# A nanobody against a DUF5753 domain protein

The binder covers a surface of helices, strands and loops on the DUF5753 domain-containing protein of Embleya hyalina, where glutamates and glutamines mingle with hydrophobic side chains. All structures and binding outcomes here come from computation, and none is measured.

Target: MGIRMSENLADLANRCRAADGLLKVSLREMREELGYGKLGKWVLVALAEALQAEQIGSIPLWILDPRINDEPRQEQTIWLYDIAEGSGFAQAMEIAADPTQYEDSAIRDVYDRLVVDEVGMTAEQKLARIRRLCDS

Starting nanobody, the initial lead: QVQLQESGGGLVQPGGSLRLSCAASGSSFIPFKMGWYRQVPGKERELVATISTTRLTNFADSARGRFTISRGNAKNTVYLQMNNLKPEDTAVYYCWSKESRYTPENTWGQGTQVTVSS

Co-folded model of the target and the binder:
């Protein structure tokens, strides 16, 4: 039996994926998984980098921004989400963080994917949507 | 800290194509966003295209439909394929990167000249 010192958030990322790609965690839990004894703004930077290395996003963004959350507390929570290929949720979170960085059509495309994916689509339905976009 | 190096610029005839490449170094993880801006002398630097780690893209109207952007995360590289080039596409093209999802810092390359002339 080996004891592993955690130097990353891979185990947390796997938990997020096992929780259907969306997981609520505390800063205490994240700090402990990354192996830090106390929580400070430098730990926030380390947490953010470790999440990005695992292709995991988080909301709200300000909790892991040391310029805004300069007195972090262990009880603060965030939502982690898997950045899966084609994830409409992850793309929506990017847009919501600063929609002025995106053109109207990019925003509309992400919105359309989220609404349509809730219902599910046959191949014919997807083709009809493509034709509509091409006829505009 | 992150350093960006562009390549692929040059002279091309109207209607022609060019492929720009940019490699990021000096970072141990994949930049959140990478992309391209361009600048014509006497004008402000303007967006051409960006792509994020979720593959979400953003194009200026002038580029949409003619340009495509892609990234190779394993190499921290971004590519801009420019087709059907027009004289008004003549500019210095700058690679751009936003390293962190959480903080606002941007990194710029040194620029590569693209000239579209008959």
């Amino acid at each position: 039996m080996g004891i592993r010192m955690s130097e990353n958030l891979a185990d947390l990322a796997n938990r997020c994926r096992a929780a259907d790609g969306l997981l609520k965690v505390s800063l205490r839990e994240m700090r402990e998984e990354l192996g830090y004894g106390k929580l400070g703004k430098w730990v926030l930077v380390a947490l953010a980098e470790a999440l990005q290395a695992e292709q995991i996003g988080s909301i709200p963004l300000w909790i892991l921004d040391p310029r805004i959350n300069d007195e972090p507390r262990q009880e603060q929570t965030i939502w982690l989400y898997d950045i899966a290929e084609g994830s409409g949720f992850a793309q929506a979170m990017e847009i919501a963080a600063d929609p002025t960085q995106y053109e109207d059509s990019a925003i509309r495309d992400v919105y359309d994917r989220l609404v349509v994916d809730e219902v599910g689509m046959t191949a014919e339905q997807k083709l009809a949507r493509i034709r509509r976009l091409c006829d505009s | 800290q992150v350093q960006l190096q562009e390549s692929g610029g040059g002279l091309v005839q109207p209607g022609g194509s060019l492929r720009l490449s940019c490699a990021a170094s000096g970072s141990s993880f994949i930049p959140f966003k990478m992309g391209w801006y361009r600048q014509v002398p006497g004008k402000e630097r303007e967006l051409v295209a960006t792509i994020s780690t979720t593959r979400l893209t953003n194009f200026a109207d002038s580029a949409r439909g003619r340009f495509t952007i892609s990234r190779g995360n394993a190499k921290n590289t971004v590519y801009l394929q420019m087709n059907n080039l027009k004289p008004e596409d003549t500019a210095v093209y700058y690679c751009w990167s936003k390293e962190s999802r959480y903080t606002p810092e941007n990194t710029w390359g040194q620029g590569t000249q693209v000239t579209v002339s008959s």

Residues are numbered sequentially along each chain, without an antibody numbering scheme. Substitutions are always in the binder, and each candidate is built on the current lead and compared with it.

## CDR2 and CDR3

With N58R+F59N+T103I, the binder is predicted to hold the target about as firmly. In CDR2, N58 hydrogen-bonds to the backbone of target Q101 and E103, whereas R58 engages only Q101, and N59 adds a backbone bond to E103. In CDR3, I103 finds target V45 and P66. These trades may cancel, and the lead stays.

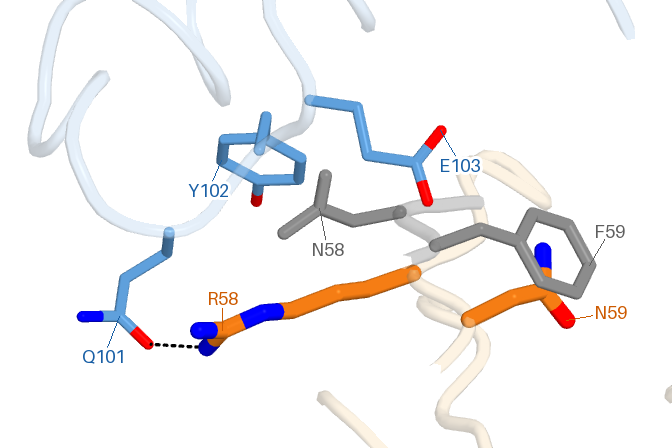
N58R and F59N near target Q101, Y102 and E103, with old side chains gray, new ones orange and target residues blue. Dashes in these pictures mark polar contacts in a single prediction; the text follows the consensus of the predictions, so the two can differ.

In the R101S variant, the modelled hold on the target is far weaker. R101 in CDR3 lies against target L61 and makes a backbone hydrogen bond to target Q52. Serine loses both, probably because it is too short to fill the space and steady the loop.

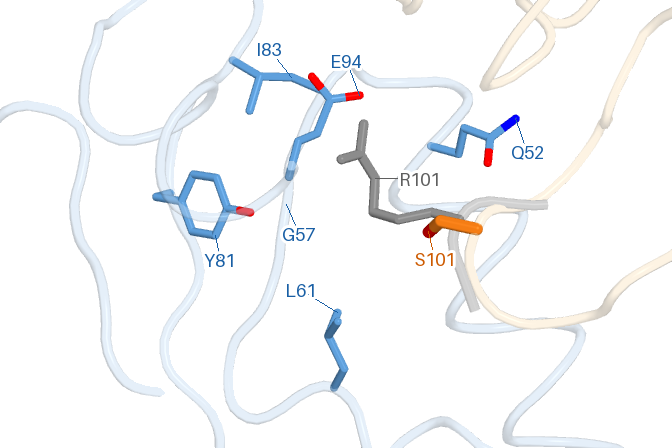
R101S with target Q52, L61 and E94.

Variant R101L is predicted to lower affinity. Leucine keeps the contact with target L61 but loses the bond to Q52. The penalty is smaller than for serine, suggesting that a nonpolar side chain replaces part of what arginine's long stem provides.

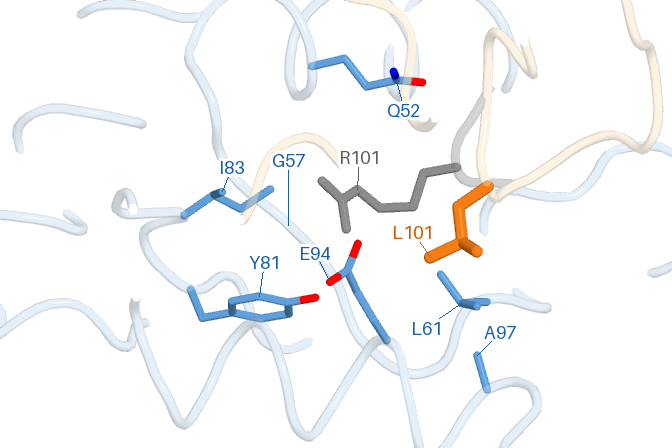
R101L among target Q52, L61, Y81 and I83.

Our calculations indicate that E105K is roughly neutral toward complex formation. Neither side chain at this CDR3 position touches the target steadily, which may explain why reversing the charge matters little. Contacts shuffle around target E103 and binder R101 loses its bond to Q52, without evident cost. E105 stays.

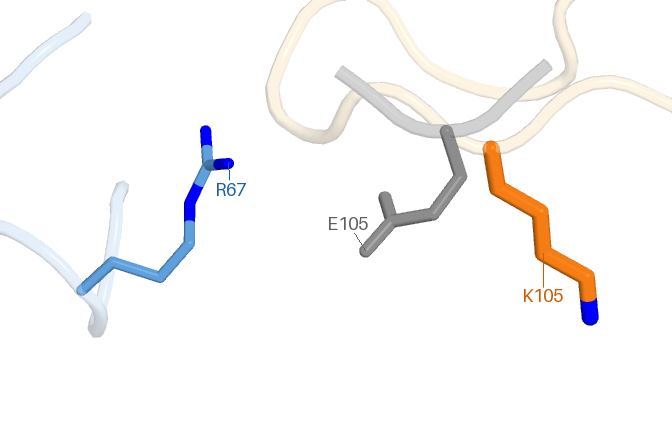
E105K with target R67.

N58R alone is predicted to bind better and becomes the current lead. Arginine trades asparagine's contacts with target Y102 and E103 for a focus on Q101, while binder T57 and F59 gain backbone hydrogen bonds to E103. The benefit may come from this repositioning of CDR2. It also suggests that F59N, T103I or both offset a gain in the first candidate.

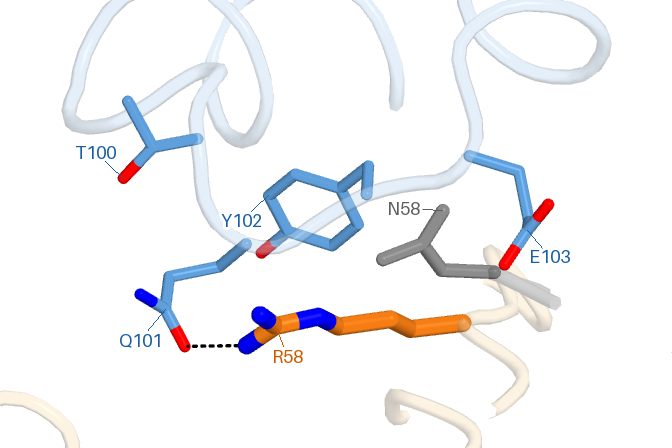
N58R beside target Q101, Y102 and E103.

## CDR1 and target Q52

For the binder carrying I30P, predicted association is favored over the current lead, and the proline is carried forward. This CDR1 position keeps its backbone hydrogen bond to target Q52 and gives up contact with Q55, which now bonds to framework K75. Proline restricts the backbone and may hold the loop in a suitable shape.

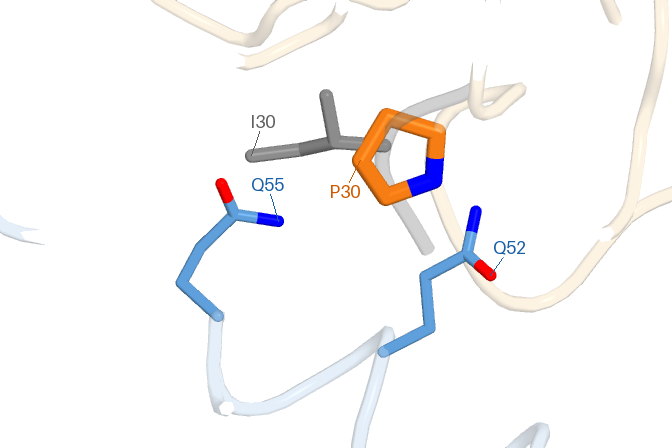
I30P near target Q52 and Q55.

With P31Y+F32T+S100N, the binder is expected to hold the target far less firmly. In CDR1, Y31 finds no steady partner and T32 loses phenylalanine's contact with target E94. N100 in CDR3 only grazes the surface, and binder K33 disengages from target Y102. Losing the F32 ring is a plausible cause, but no substitution is isolated.

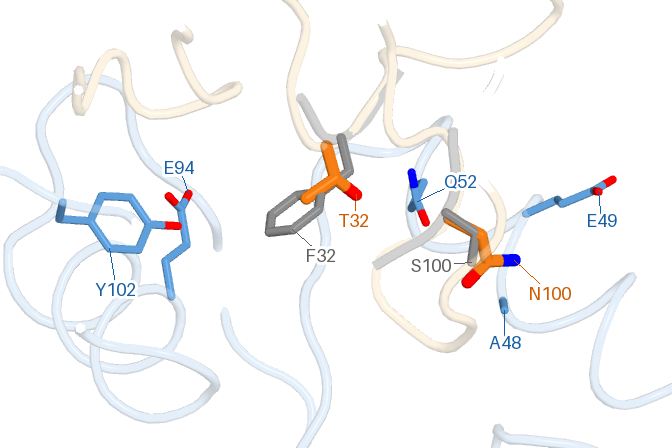
F32T and S100N with target Q52, E94 and Y102.

## CDR2 along target Q91 to V110

In the F59M variant, the computed hold is weaker. Methionine keeps the backbone hydrogen bond to target E103 but not the ring's packing against it, and binder T57 loses its own bond to E103. A flexible side chain may brace this stretch less well.

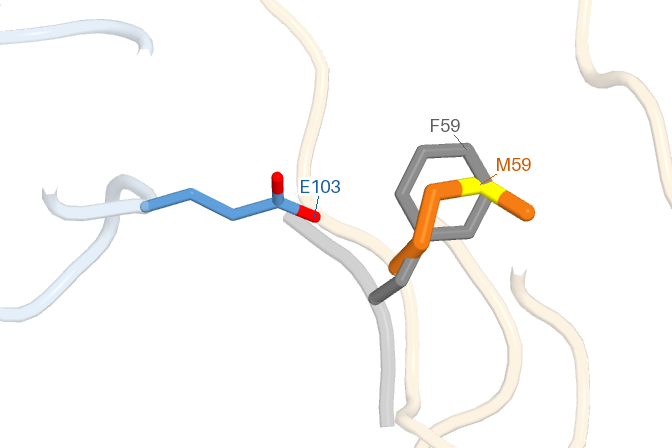
F59M beside target E103.

Variant F29L+F32L+L56F is predicted to lower affinity sharply. In CDR1, L29 keeps phenylalanine's partners, while L32 shifts from target E94 to Q52. F56 retains leucine's contacts with target Q91, E94, I95 and Y102 and adds A106 and V110. However, binder K33 loses target Y102 and T57 loses E103. The larger ring may displace its neighbors, though the CDR1 changes could also be responsible.

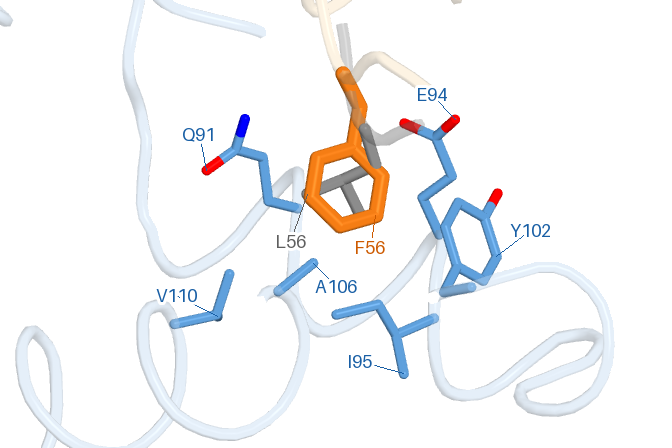
L56F among target I95, Y102, A106 and V110.

Our calculations indicate that L56Y strongly disfavors complex formation. Tyrosine reaches target A106 and V110 and hydrogen-bonds to Q91 and R113, but leaves E94. The backbone bonds from binder T54 to target Q91 and from T57 to E103 disappear. The site appears to fit leucine, with an aromatic ring gaining contacts at the expense of the surrounding loop.

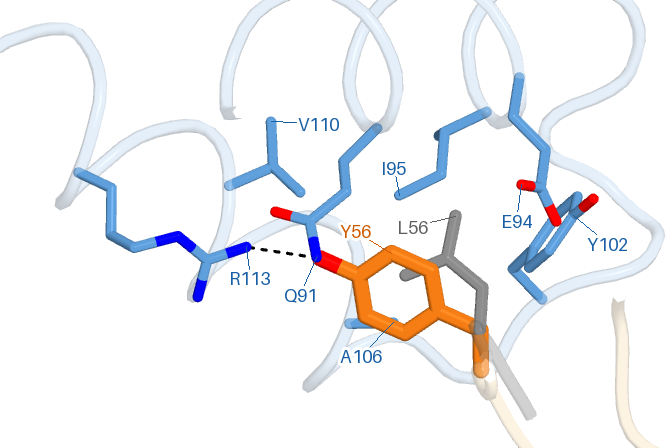
L56Y with target Q91, Y102, V110 and R113.

F29G+T54Y+F59I is predicted to bind far worse than the current lead. Glycine removes the CDR1 ring that rests on target E49, Q52 and A53. Y54 bonds to target Y81 but loses threonine's hydrogen bond to E94, while I59 keeps its contacts with E103. The changes at 29 and 54 are both plausible causes.

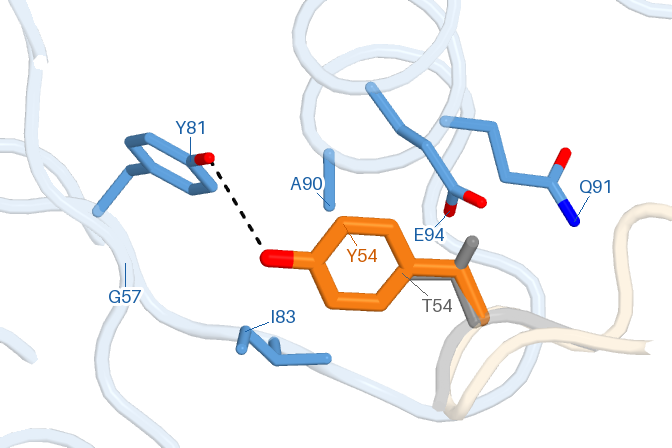
T54Y near target Y81, I83, Q91 and E94.

For the binder carrying F59L, modelled association is disfavored relative to the current lead. Like methionine, leucine keeps the backbone bond to target E103 but loses the packing, and binder T57 again lets go. Hydrophobicity alone seems insufficient here, so F59 stays.

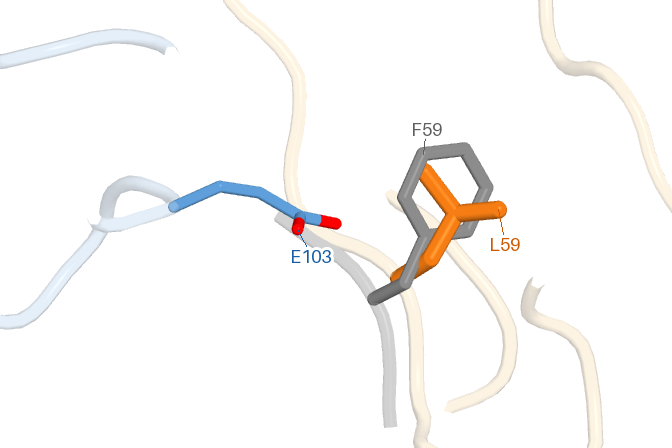
F59L beside target E103.

With K33R+T54S+R58D, the binder is predicted to hold the target more firmly, and all three enter the current lead. R33 in CDR1 still rests on target Y102, but its hydrogen bond moves from that residue to the backbone of Q101. The smaller S54 keeps the bonds to target Q91 and E94 and adds a backbone bond to G86.

D58 leaves target Q101 to lie against Y102, E103 and A106, bonding to the E103 backbone. Binder T57 and F59 release E103, and framework L47 now touches it. R33 may be taking over R58's role at Q101, but this candidate cannot apportion the credit.

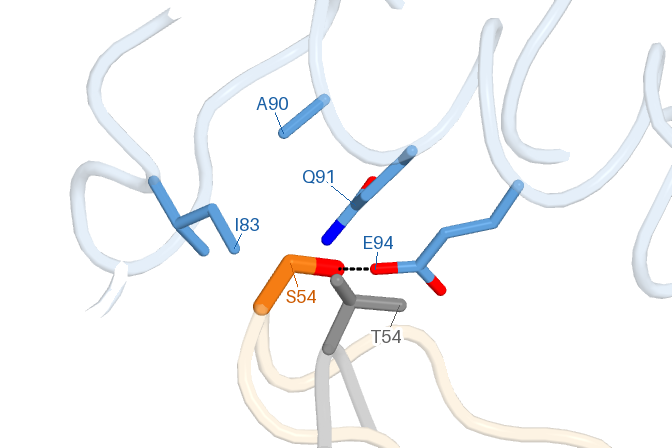
T54S with target I83, A90, Q91 and E94.

In the S54L variant, the computed hold is far weaker. Leucine settles against target I83, A90, Q91 and E94, but loses the hydrogen bonds to G86 and E94. Together with the tyrosine candidate, this suggests that position 54 needs a small hydroxyl side chain that can bond to the E94 carboxylate.

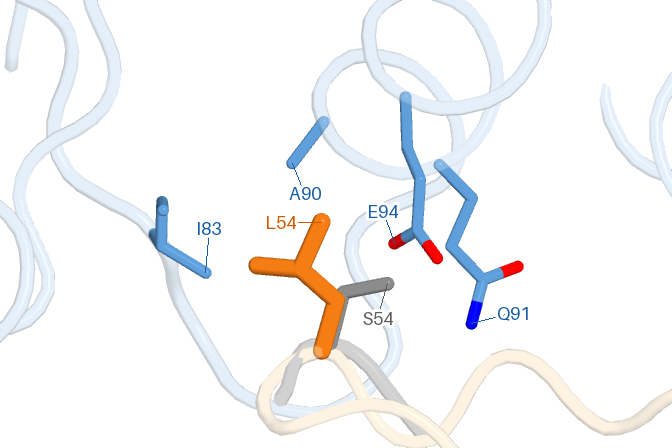
S54L among target I83, A90, Q91 and E94.

## Around target Q52, E85 and Q101

Variant P31L+E99K+E105D is predicted to leave affinity about the same, and is not adopted. Position 31 in CDR1 still only brushes target Q52. In CDR3, position 105 stays out of steady contact and position 99 bonds to Q52 through the backbone, which may explain the tolerance of a reversed charge. A new salt bridge from binder R101 to target E94 brings no net gain.

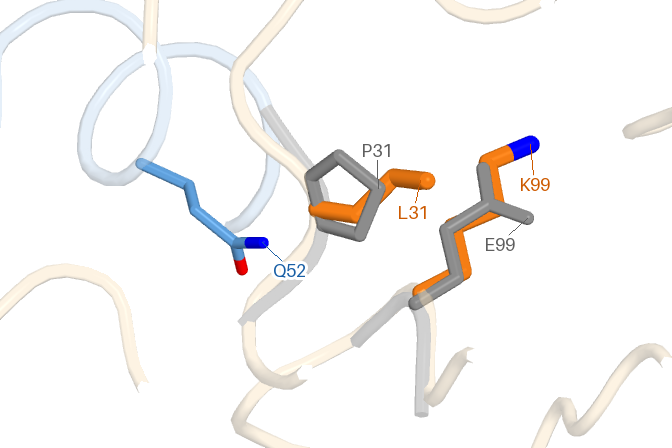
E99K and P31L near target Q52.

Our calculations indicate that R55G is about neutral toward complex formation, so R55 stays. Glycine removes a CDR2 salt bridge to target E85 and makes only glancing contact. The ion pair may contribute little because water competes for both charges.

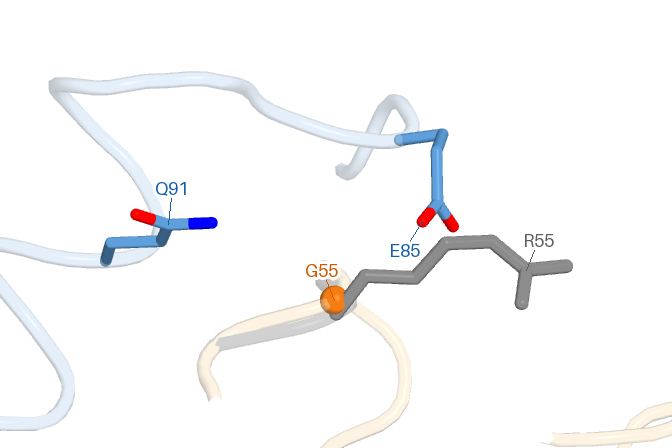
R55G with target E85 and Q91.

The reversion R33K is predicted to bind worse, and the lead keeps arginine. Lysine still lies against target Y102, but hydrogen-bonds to it instead of the Q101 backbone. This isolates a benefit of R33 in the current lead, plausibly because its longer, forked side chain reaches that backbone better.

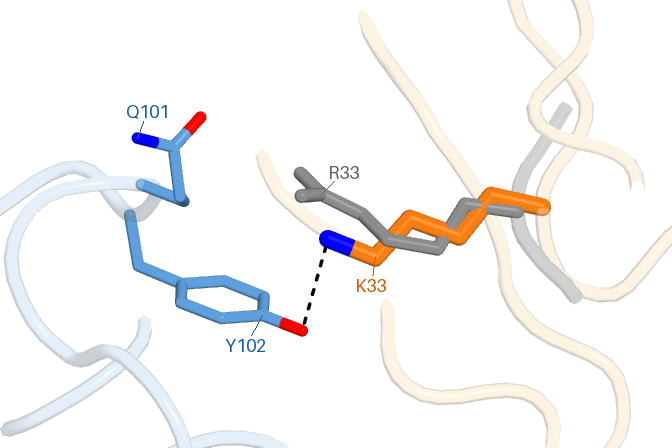
R33K beside target Q101 and Y102.

## What the target wants from a binder

The best design differs from the start by I30P+K33R+T54S+N58D. It is predicted to bind far better than the start, with a confidently modelled interface.

Final nanobody: QVQLQESGGGLVQPGGSLRLSCAASGSSFPPFRMGWYRQVPGKERELVATISTSRLTDFADSARGRFTISRGNAKNTVYLQMNNLKPEDTAVYYCWSKESRYTPENTWGQGTQVTVSS

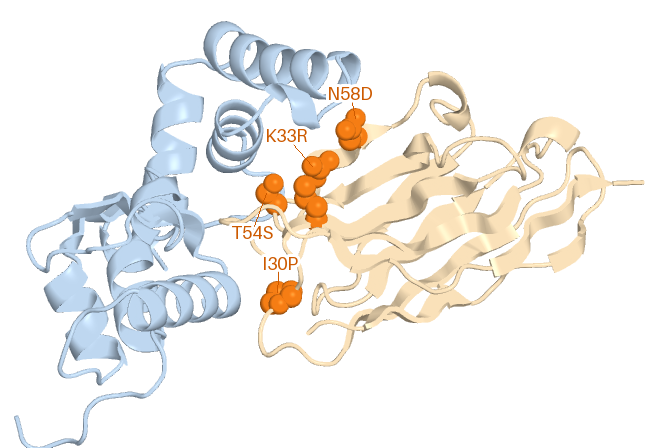
The final complex, with the target pale blue, the binder pale orange and side chains that differ from the start as orange spheres.

In CDR2, the predictions favor a small hydroxyl side chain at 54 facing target E94, and leucine at 56 against target I95 and Y102. Aspartate at 58 works alongside R33 and S54, though it is never tested alone. Phenylalanine is preferred at 59, at least while arginine occupies 58.

In CDR1, they favor proline at 30 beside target Q52 and arginine at 33 reaching the Q101 backbone. F29 and F32 are prudent to keep, although they are only replaced in combinations. In CDR3, arginine is preferred at 101 against target L61, and binder Y102, never varied, rests on target A48, L61 and L64.

The predictions argue against bulky side chains at 54, aromatic rings at 56 and shorter ones at 101, while positions 55 and 105, and probably 99, tolerate changes in charge. Overall, they favor side chains sized to preserve the hydrogen bonds around target Q91, E94 and Q101 to E103 over larger ones that simply touch more surface.